# Designing a minibinder against FliW

How can a small protein grip a surface that mixes an exposed strand edge, hydrophobic patches and acidic side chains? Backbone groups need hydrogen-bond partners, nonpolar surfaces need a close fit, and charges need water or a counterpart. This is the problem posed by the flagellar assembly factor FliW from Paenibacillus. All structures and binding changes described here are computed predictions, not observations.

Target sequence: MISRQFSFKGSILGFEDFDAFDLKEIEGTSFYQLEALDNSEIKFVVINPFDWKNDYSFILDNSCKEGLKLNDPNDALVMNIVTIKDPFTSSTVNYAAPLVMNVDNGLAMQFVIQDNKTYSSKTPLFDAVKEGGE

Starting binder, 84 residues: QPFVFNAKDRDYNIPLTVDDPDLPDDIDAAFDFIEEMVRRGELGSDYEVVRVVFLGPNRVRVFARRRRLGRGERARLFERRLRQ

A model of the two together, with the target as the first chain:
Amino acid sequence: MISRQFSFKGSILGFEDFDAFDLKEIEGTSFYQLEALDNSEIKFVVINPFDWKNDYSFILDNSCKEGLKLNDPNDALVMNIVTIKDPFTSSTVNYAAPLVMNVDNGLAMQFVIQDNKTYSSKTPLFDAVKEGGE
Amino acid sequence: QPFVFNAKDRDYNIPLTVDDPDLPDDIDAAFDFIEEMVRRGELGSDYEVVRVVFLGPNRVRVFARRRRLGRGERARLFERRLRQ
């Protein structure tokens, strides 16, 4: 299991008091956990959006690129927060505000996509399933 | 100047840094070295190595992809782990 620490500097919306998070795989699944170093009760389930939505695309503006000291897009790890629901199949993902993490220096931010009418903050994680489907 | 992120440019899930004094300085040998680390479970389960790039002596950026499972299969695996 790979564990990495990132400094979000309060940029996670609604969790502005928390800076440093540990990202690690949830073993045997396609999900990751992002947990605040200061408070283990503050945890997010996150996914790699490019595995789940093959047309997902966004532009990271120069201000955010400079704030992350991001010189190469291949140094960036992108994850999106999942809201776990009961039943689990009704869970949603925030495609409107990806987490962008620089793996070279550990700087990170939650980036709100500009002109974000395209993506919802509460998109179903699973596609609607028709009975008798394919 | 802005960076565009999309699925077509990301044939990997995670970039990793590996810093190891035993890392070969030949790129093909370094790739084999990293694949052996994966076989030993040192880089995480279910990864395959896509690309290795030298960052400097004994230091590489590893681009790895997790083995794809269907979304339904991933959900079932996740729910089982929650119950365990």

Each trial mutates the binder and is compared with the baseline, the best design so far.

## The first strand and its neighbors

Trial 1 puts leucine in place of Phe5, lysine in place of Asn13 and isoleucine in place of Arg74. Phe5 pairs with target Phe58 through its backbone and packs against Leu60, Pro73, Ala76 and Val78. Asn13 grazes the target, and Arg74 rests on target Ser30. The combination is predicted to be unfavorable to binding, and no reliable complex emerges. Leucine may underfill the Phe5 site, but the mutations cannot be separated.

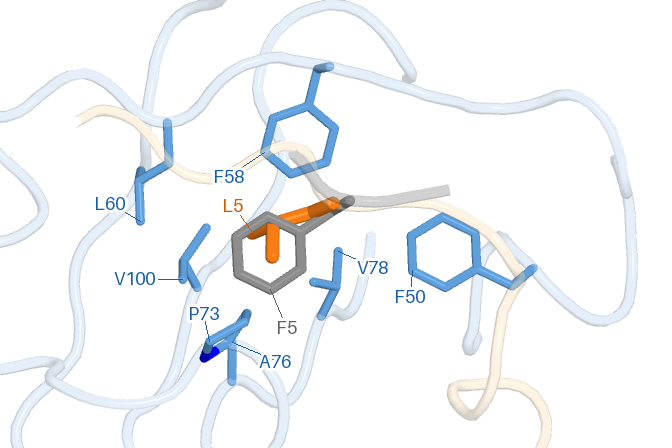
Leucine in place of Phe5 near target Phe58, Leu60 and Pro73, with the old side chain gray, the new one orange and target residues blue. In every panel, a dashed line is a polar contact in that particular model; only those that persist from model to model count as bonds in the text.

Trial 2 places glycine at Ala7, a loop residue lying against target Phe50 and Asn54. Predicted binding is on par with the baseline, which stays. Glycine only brushes these residues, and contacts elsewhere are both gained and lost, so the methyl group seems dispensable.

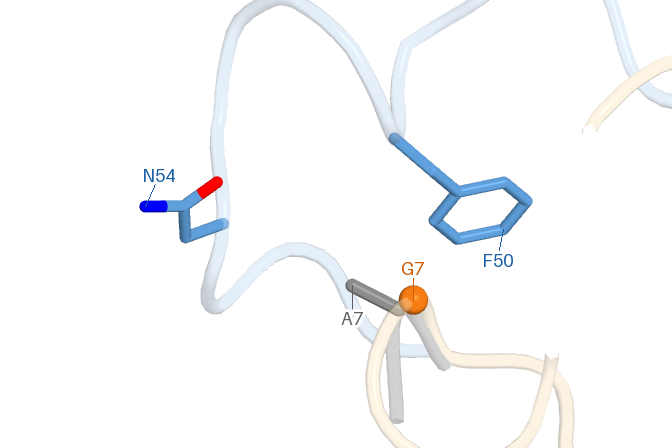
Glycine in place of Ala7, beside target Phe50 and Asn54.

Trial 3 puts lysine in place of Val4, serine in place of Asn13 and aspartate in place of Arg66. Val4 skims the target strand, Asn13 makes little contact, and Arg66 hydrogen-bonds to the backbone of target Thr29. If tested, this variant is expected to fall behind the baseline. Its placement is uncertain; aspartate cannot donate arginine's hydrogen bond, which may contribute.

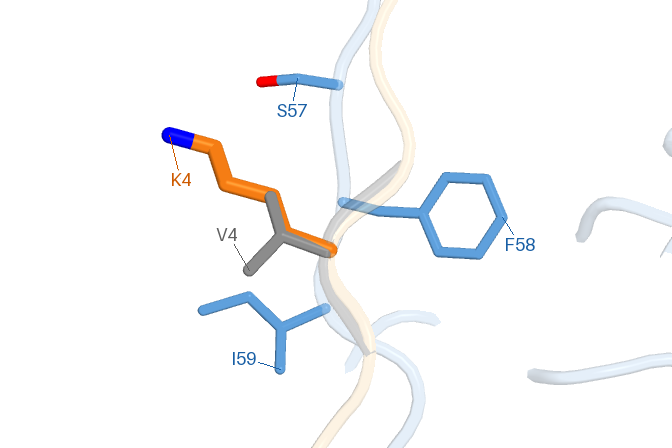
Lysine in place of Val4, near target Ser57, Phe58 and Ile59.

Trial 4 introduces valine in place of Phe3, aspartate in place of Asn6 and leucine in place of Phe78. Phe3 lies among target Lys65 and Leu70 through Pro73, and Asn6 touches target Ser57. Phe78, on the second helix, contacts target Ile26, Thr29, Phe31 and Phe88. The set appears unfavorable to predicted binding and yields no dependable structure of the complex. Shrinking both aromatic residues plausibly sacrifices hydrophobic contact.

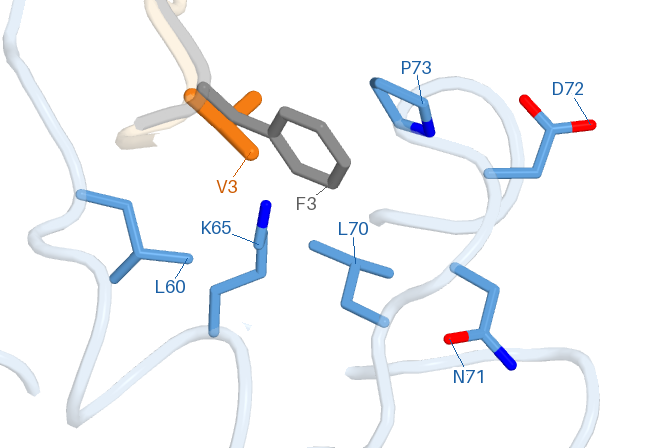
Valine in place of Phe3, near target Lys65, Leu70 and Pro73.

## The fourth strand and second helix

Trial 5 puts asparagine in place of Phe63, which packs against target Asn74. The binder is predicted to be looser than the baseline and cannot be positioned with confidence. In this background, the ring may support either that contact or the binder's own sheet.

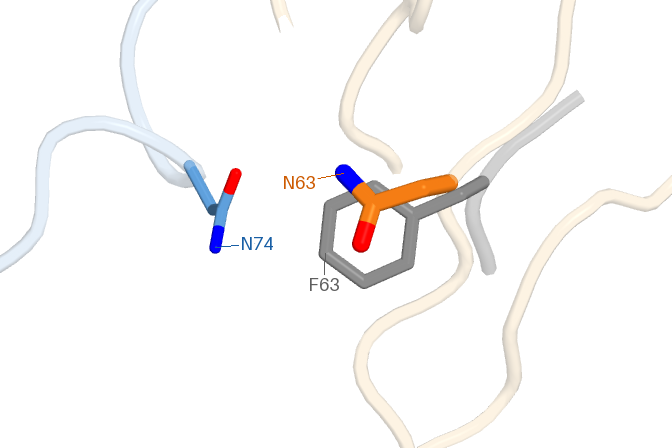
Asparagine in place of Phe63, beside target Asn74.

Trial 6 puts tyrosine in place of Arg74, the helix residue resting on target Ser30. It is expected to come out level with the baseline. Tyrosine hydrogen-bonds to Ser30 and reaches target Phe31 and Trp52, but the added contacts bring no clear benefit, and arginine stays.

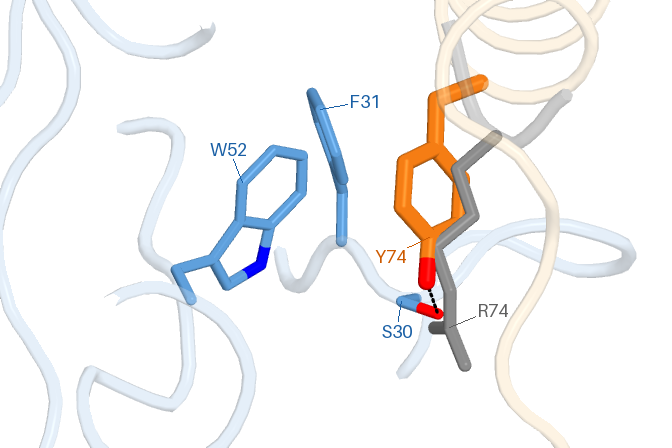
Tyrosine in place of Arg74, with target Ser30, Phe31 and Trp52.

## The loop facing target Phe50

Trial 7 combines glutamine in place of Ala7, tyrosine in place of Asn13 and serine in place of Leu77. Ala7 sits against target Phe50 and Asn54, while the other two make only glancing contact. The model finds these mutations unfavorable to binding and settles on no firm arrangement. Glutamine may crowd the loop, though it is not tested alone.

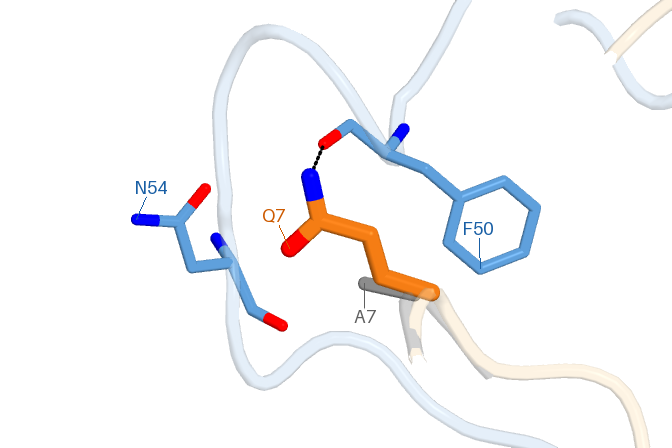
Glutamine in place of Ala7, near target Phe50 and Asn54.

Trial 8 puts tyrosine in place of both Phe5 and Phe78, each in a hydrophobic patch, and methionine in place of Ala7, beside target Phe50. Predicted binding is looser, again without a trustworthy complex. Buried hydroxyls or added bulk at position 7 could be responsible.

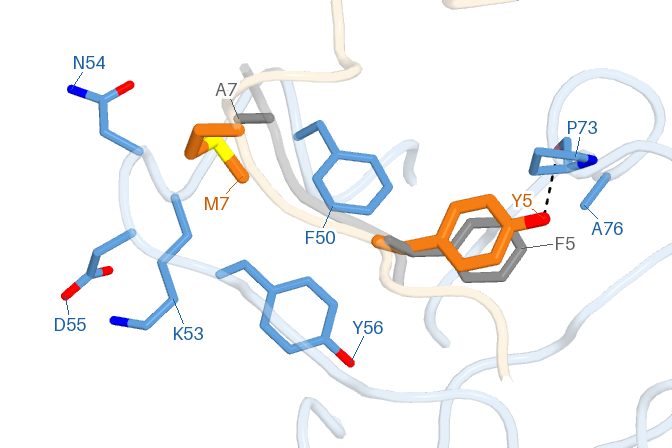
Tyrosine in place of Phe5 and methionine in place of Ala7, near target Phe50, Asn54, Pro73 and Ala76.

Trial 9 places tyrosine alone at Ala7, against target Phe50 and Asn54. This variant is expected to trail the baseline, and its binding mode is unresolved. Together with the glycine, glutamine and methionine results, this suggests that the position has little room.

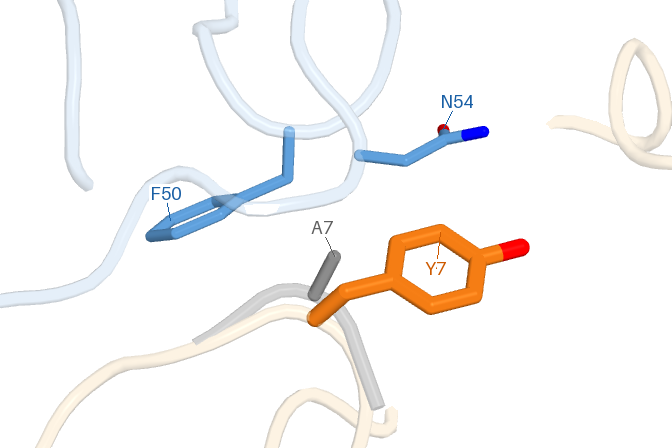
Tyrosine in place of Ala7, beside target Phe50 and Asn54.

Trial 10 puts glycine in place of Ala7, serine in place of Asn13 and arginine in place of Leu77. Besides Ala7's contacts with target Phe50 and Asn54, these residues offer little: Asn13 grazes target Tyr32 and Leu77, and binder Leu77 skims target Gly28 and Thr29. The combination is predicted to be strongly favorable and becomes the baseline.

None of the new residues makes substantial contact. Instead, binder Tyr12 now packs against target Phe50 and Asn54 and hydrogen-bonds to the Asn54 backbone. The loop may have rearranged, although glycine alone gave no gain.

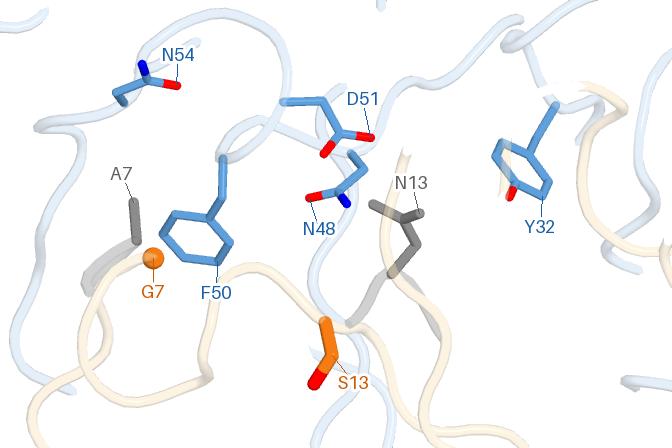
Glycine in place of Ala7 and serine in place of Asn13, near target Tyr32, Phe50 and Asn54.

Trial 11 puts leucine in place of Arg10, valine in place of Tyr12 and methionine in place of Phe78. Arg10 hydrogen-bonds to the backbone of target Ala76, Tyr12 covers target Phe50, and Phe78 fills the patch around target Phe31. Binding is predicted to be far looser, with no reliable placement. Losing a hydrogen-bond donor and both rings probably weakens several regions at once.

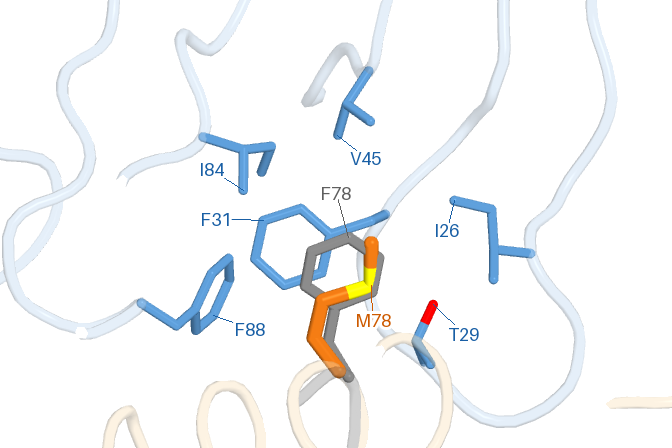
Methionine in place of Phe78, among target Ile26, Phe31, Val45 and Phe88.

## The sheet and its supporting residues

Trial 12 introduces lysine in place of Leu43, serine in place of Tyr47 and tyrosine in place of Arg61. The first two hardly reach the target, whereas Arg61 forms salt bridges with target Asp75 and Asp104. The variant is expected to fall far behind, and the complex is poorly defined. Neutral tyrosine cannot balance those carboxylates, a plausible but unproven cause.

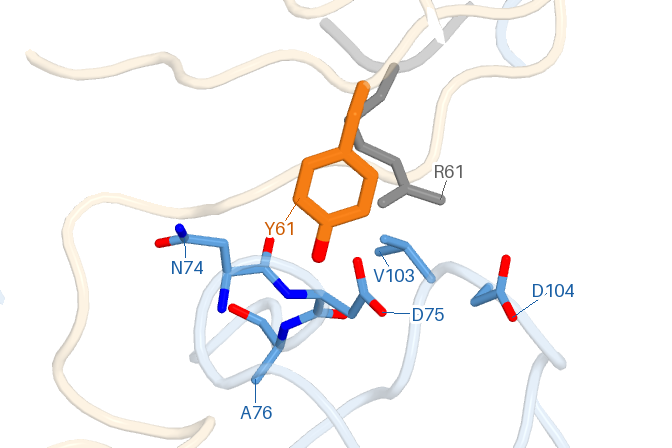
Tyrosine in place of Arg61, overlaid on the earlier design's position near target Asp75, Val103 and Asp104.

Trial 13 puts glutamine in place of Tyr12, proline in place of Gly44 and alanine in place of Arg76. Tyr12 contacts target Phe50 and Asn54, Gly44 brushes target Glu25, and Arg76 has no steady partner. The set is predicted to be strongly unfavorable. Glutamine still touches Phe50 but trades Asn54 for target Leu77 and Val78, while proline meets target Ile2. Either the lost ring or proline's restricted backbone could matter.

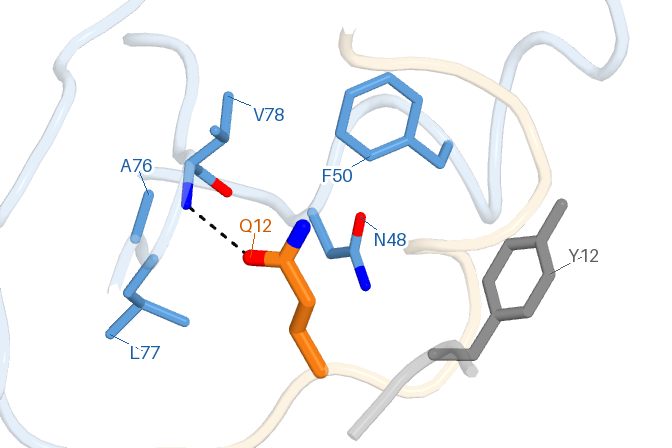
Glutamine in place of Tyr12 near target Phe50, Leu77 and Val78, with the old binder overlaid on the new position.

Trial 14 puts alanine in place of Val38, a first-helix residue with no steady target contact. The binder is predicted to be tighter and becomes the baseline. Alanine also stays clear of the target, but binder Arg77 gains a hydrogen bond to the backbone of target Gly28. The effect is presumably indirect, perhaps through alanine's preference for helices.

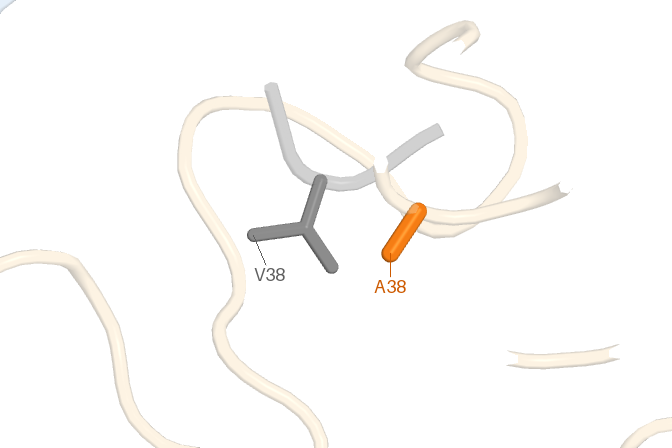
Alanine in place of Val38, with no target residue close enough to draw.

Trial 15 puts leucine in place of Tyr47, methionine in place of Phe54 and asparagine in place of Phe63. Tyr47 now hydrogen-bonds to target Glu25, Phe54 has no steady contact, and Phe63 lies against target Asn74. This variant is expected to come out far ahead, and all three mutations are kept.

Leucine and methionine have no lasting target contacts, while Asn63 hydrogen-bonds to the Asn74 backbone. Binder Tyr12 releases target Asn54, and binder Gly7 and Lys8 form backbone hydrogen bonds with target Tyr56 and Asn54. This extended pairing may explain the gain. The same asparagine fared worse in trial 5, so its effect apparently depends on the surrounding sequence.

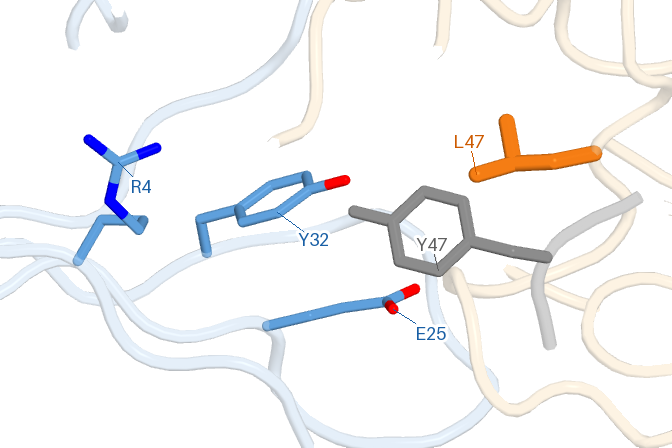
Leucine in place of Tyr47, near target Arg4, Glu25 and Tyr32.

## The strand pairing and the loop at target Glu25

Trial 16 puts isoleucine in place of Phe5, leucine in place of Asn6 and threonine in place of Ser45. Phe5 occupies the patch beside target Phe58, Asn6 makes slight contact, and Ser45 hydrogen-bonds to target Glu25, Gly28 and Thr29. The model rates the combination strongly unfavorable to binding. Threonine keeps most of serine's bonds, but Leu6 takes over the pairing with Phe58, Ile5 leaves the patch, and binder Gly7 and Lys8 lose their backbone partners. The strand appears to slip out of register.

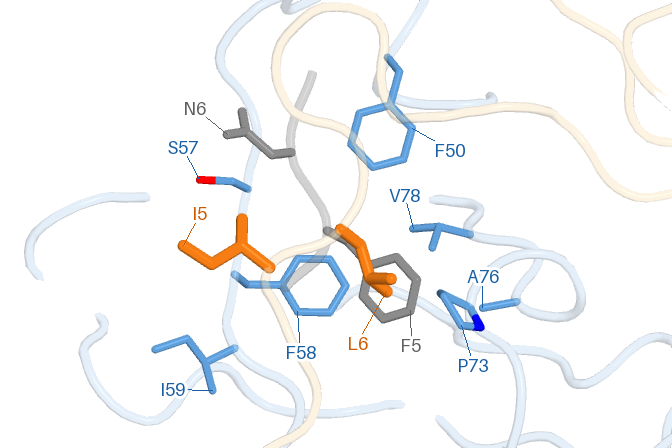
Isoleucine in place of Phe5 and leucine in place of Asn6, near target Ser57, Phe58 and Ile59.

Trial 17 introduces glutamate in place of Pro2, alanine in place of Lys8 and aspartate in place of Ser45. Pro2 rests on target Ile59 and Asp61, Lys8 pairs with target Asn54 and touches Asp55, and Ser45 bonds to target Glu25. Predicted binding is far looser. Glu2 retains proline's contacts and Ala8 keeps the backbone bond, but Asp45 faces Glu25 with a like charge. Repulsion probably contributes, as may losing lysine beside Asp55.

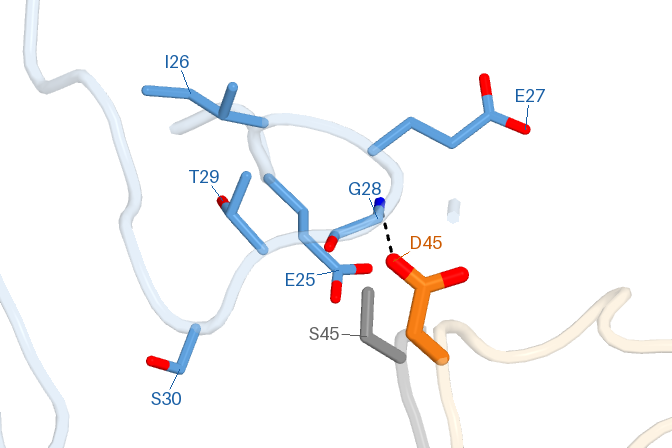
Aspartate in place of Ser45, near target Glu25, Gly28 and Thr29.

Trial 18 puts histidine in place of Phe3, which pairs with target Leu60 and packs against Lys65 and Leu70 through Pro73. It is expected to finish behind the baseline. Histidine preserves the backbone bond and touches Lys65 and Pro73, but loses Leu70, Asn71 and Asp72. Like valine earlier, the smaller side chain probably fills this site less well.

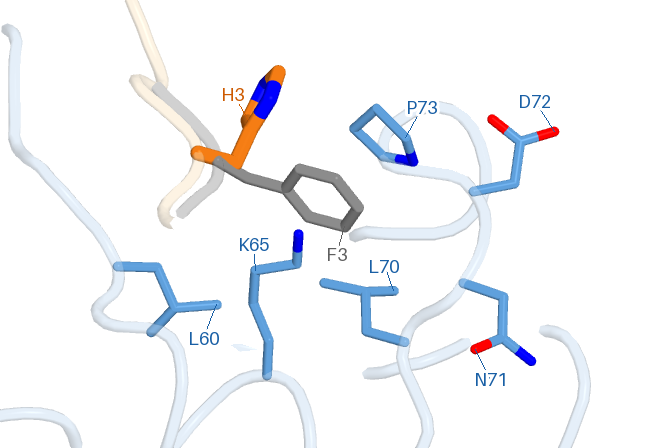
Histidine in place of Phe3, near target Lys65, Leu70 and Pro73.

## What the FliW surface favors

The best design comes from trial 15, with a confidently modelled interface and far better predicted binding than the start. It carries Gly7, Ser13, Ala38, Leu47, Met54, Asn63 and Arg77.

Final sequence: QPFVFNGKDRDYSIPLTVDDPDLPDDIDAAFDFIEEMARRGELGSDLEVVRVVMLGPNRVRVNARRRRLGRGERARRFERRLRQ

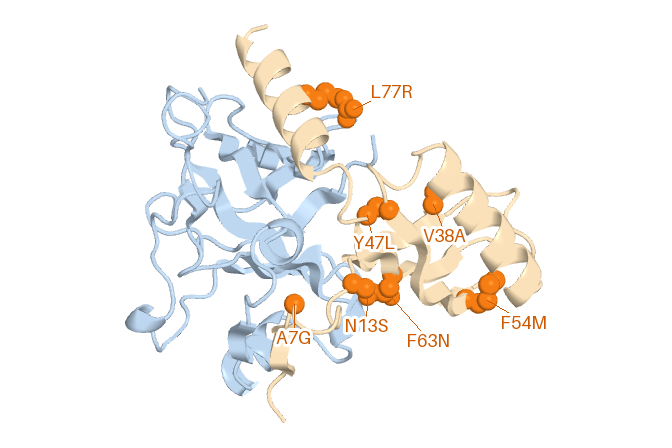
The final complex, with the target pale blue, the binder pale orange and side chains that differ from the start as orange spheres.

The predictions favor a binder strand paired along target Asn54 to Leu60, with phenylalanines at binder positions 3 and 5 and a very small residue at 7. Binder Tyr12 covers target Phe50, and binder Phe78 fills the patch around target Phe31 and Phe88. Among the binder's polar residues, Ser45 suits target Glu25, Arg61 complements target Asp75 and Asp104, and Asn63 meets the target Asn74 backbone in this background.

They disfavor bulk at position 7, negative charge at 45, and smaller or more polar replacements for the aromatic residues at 3, 5, 12 and 78. Only positions 3 and 7 among these are supported by single mutations; the rest are inferred from combinations.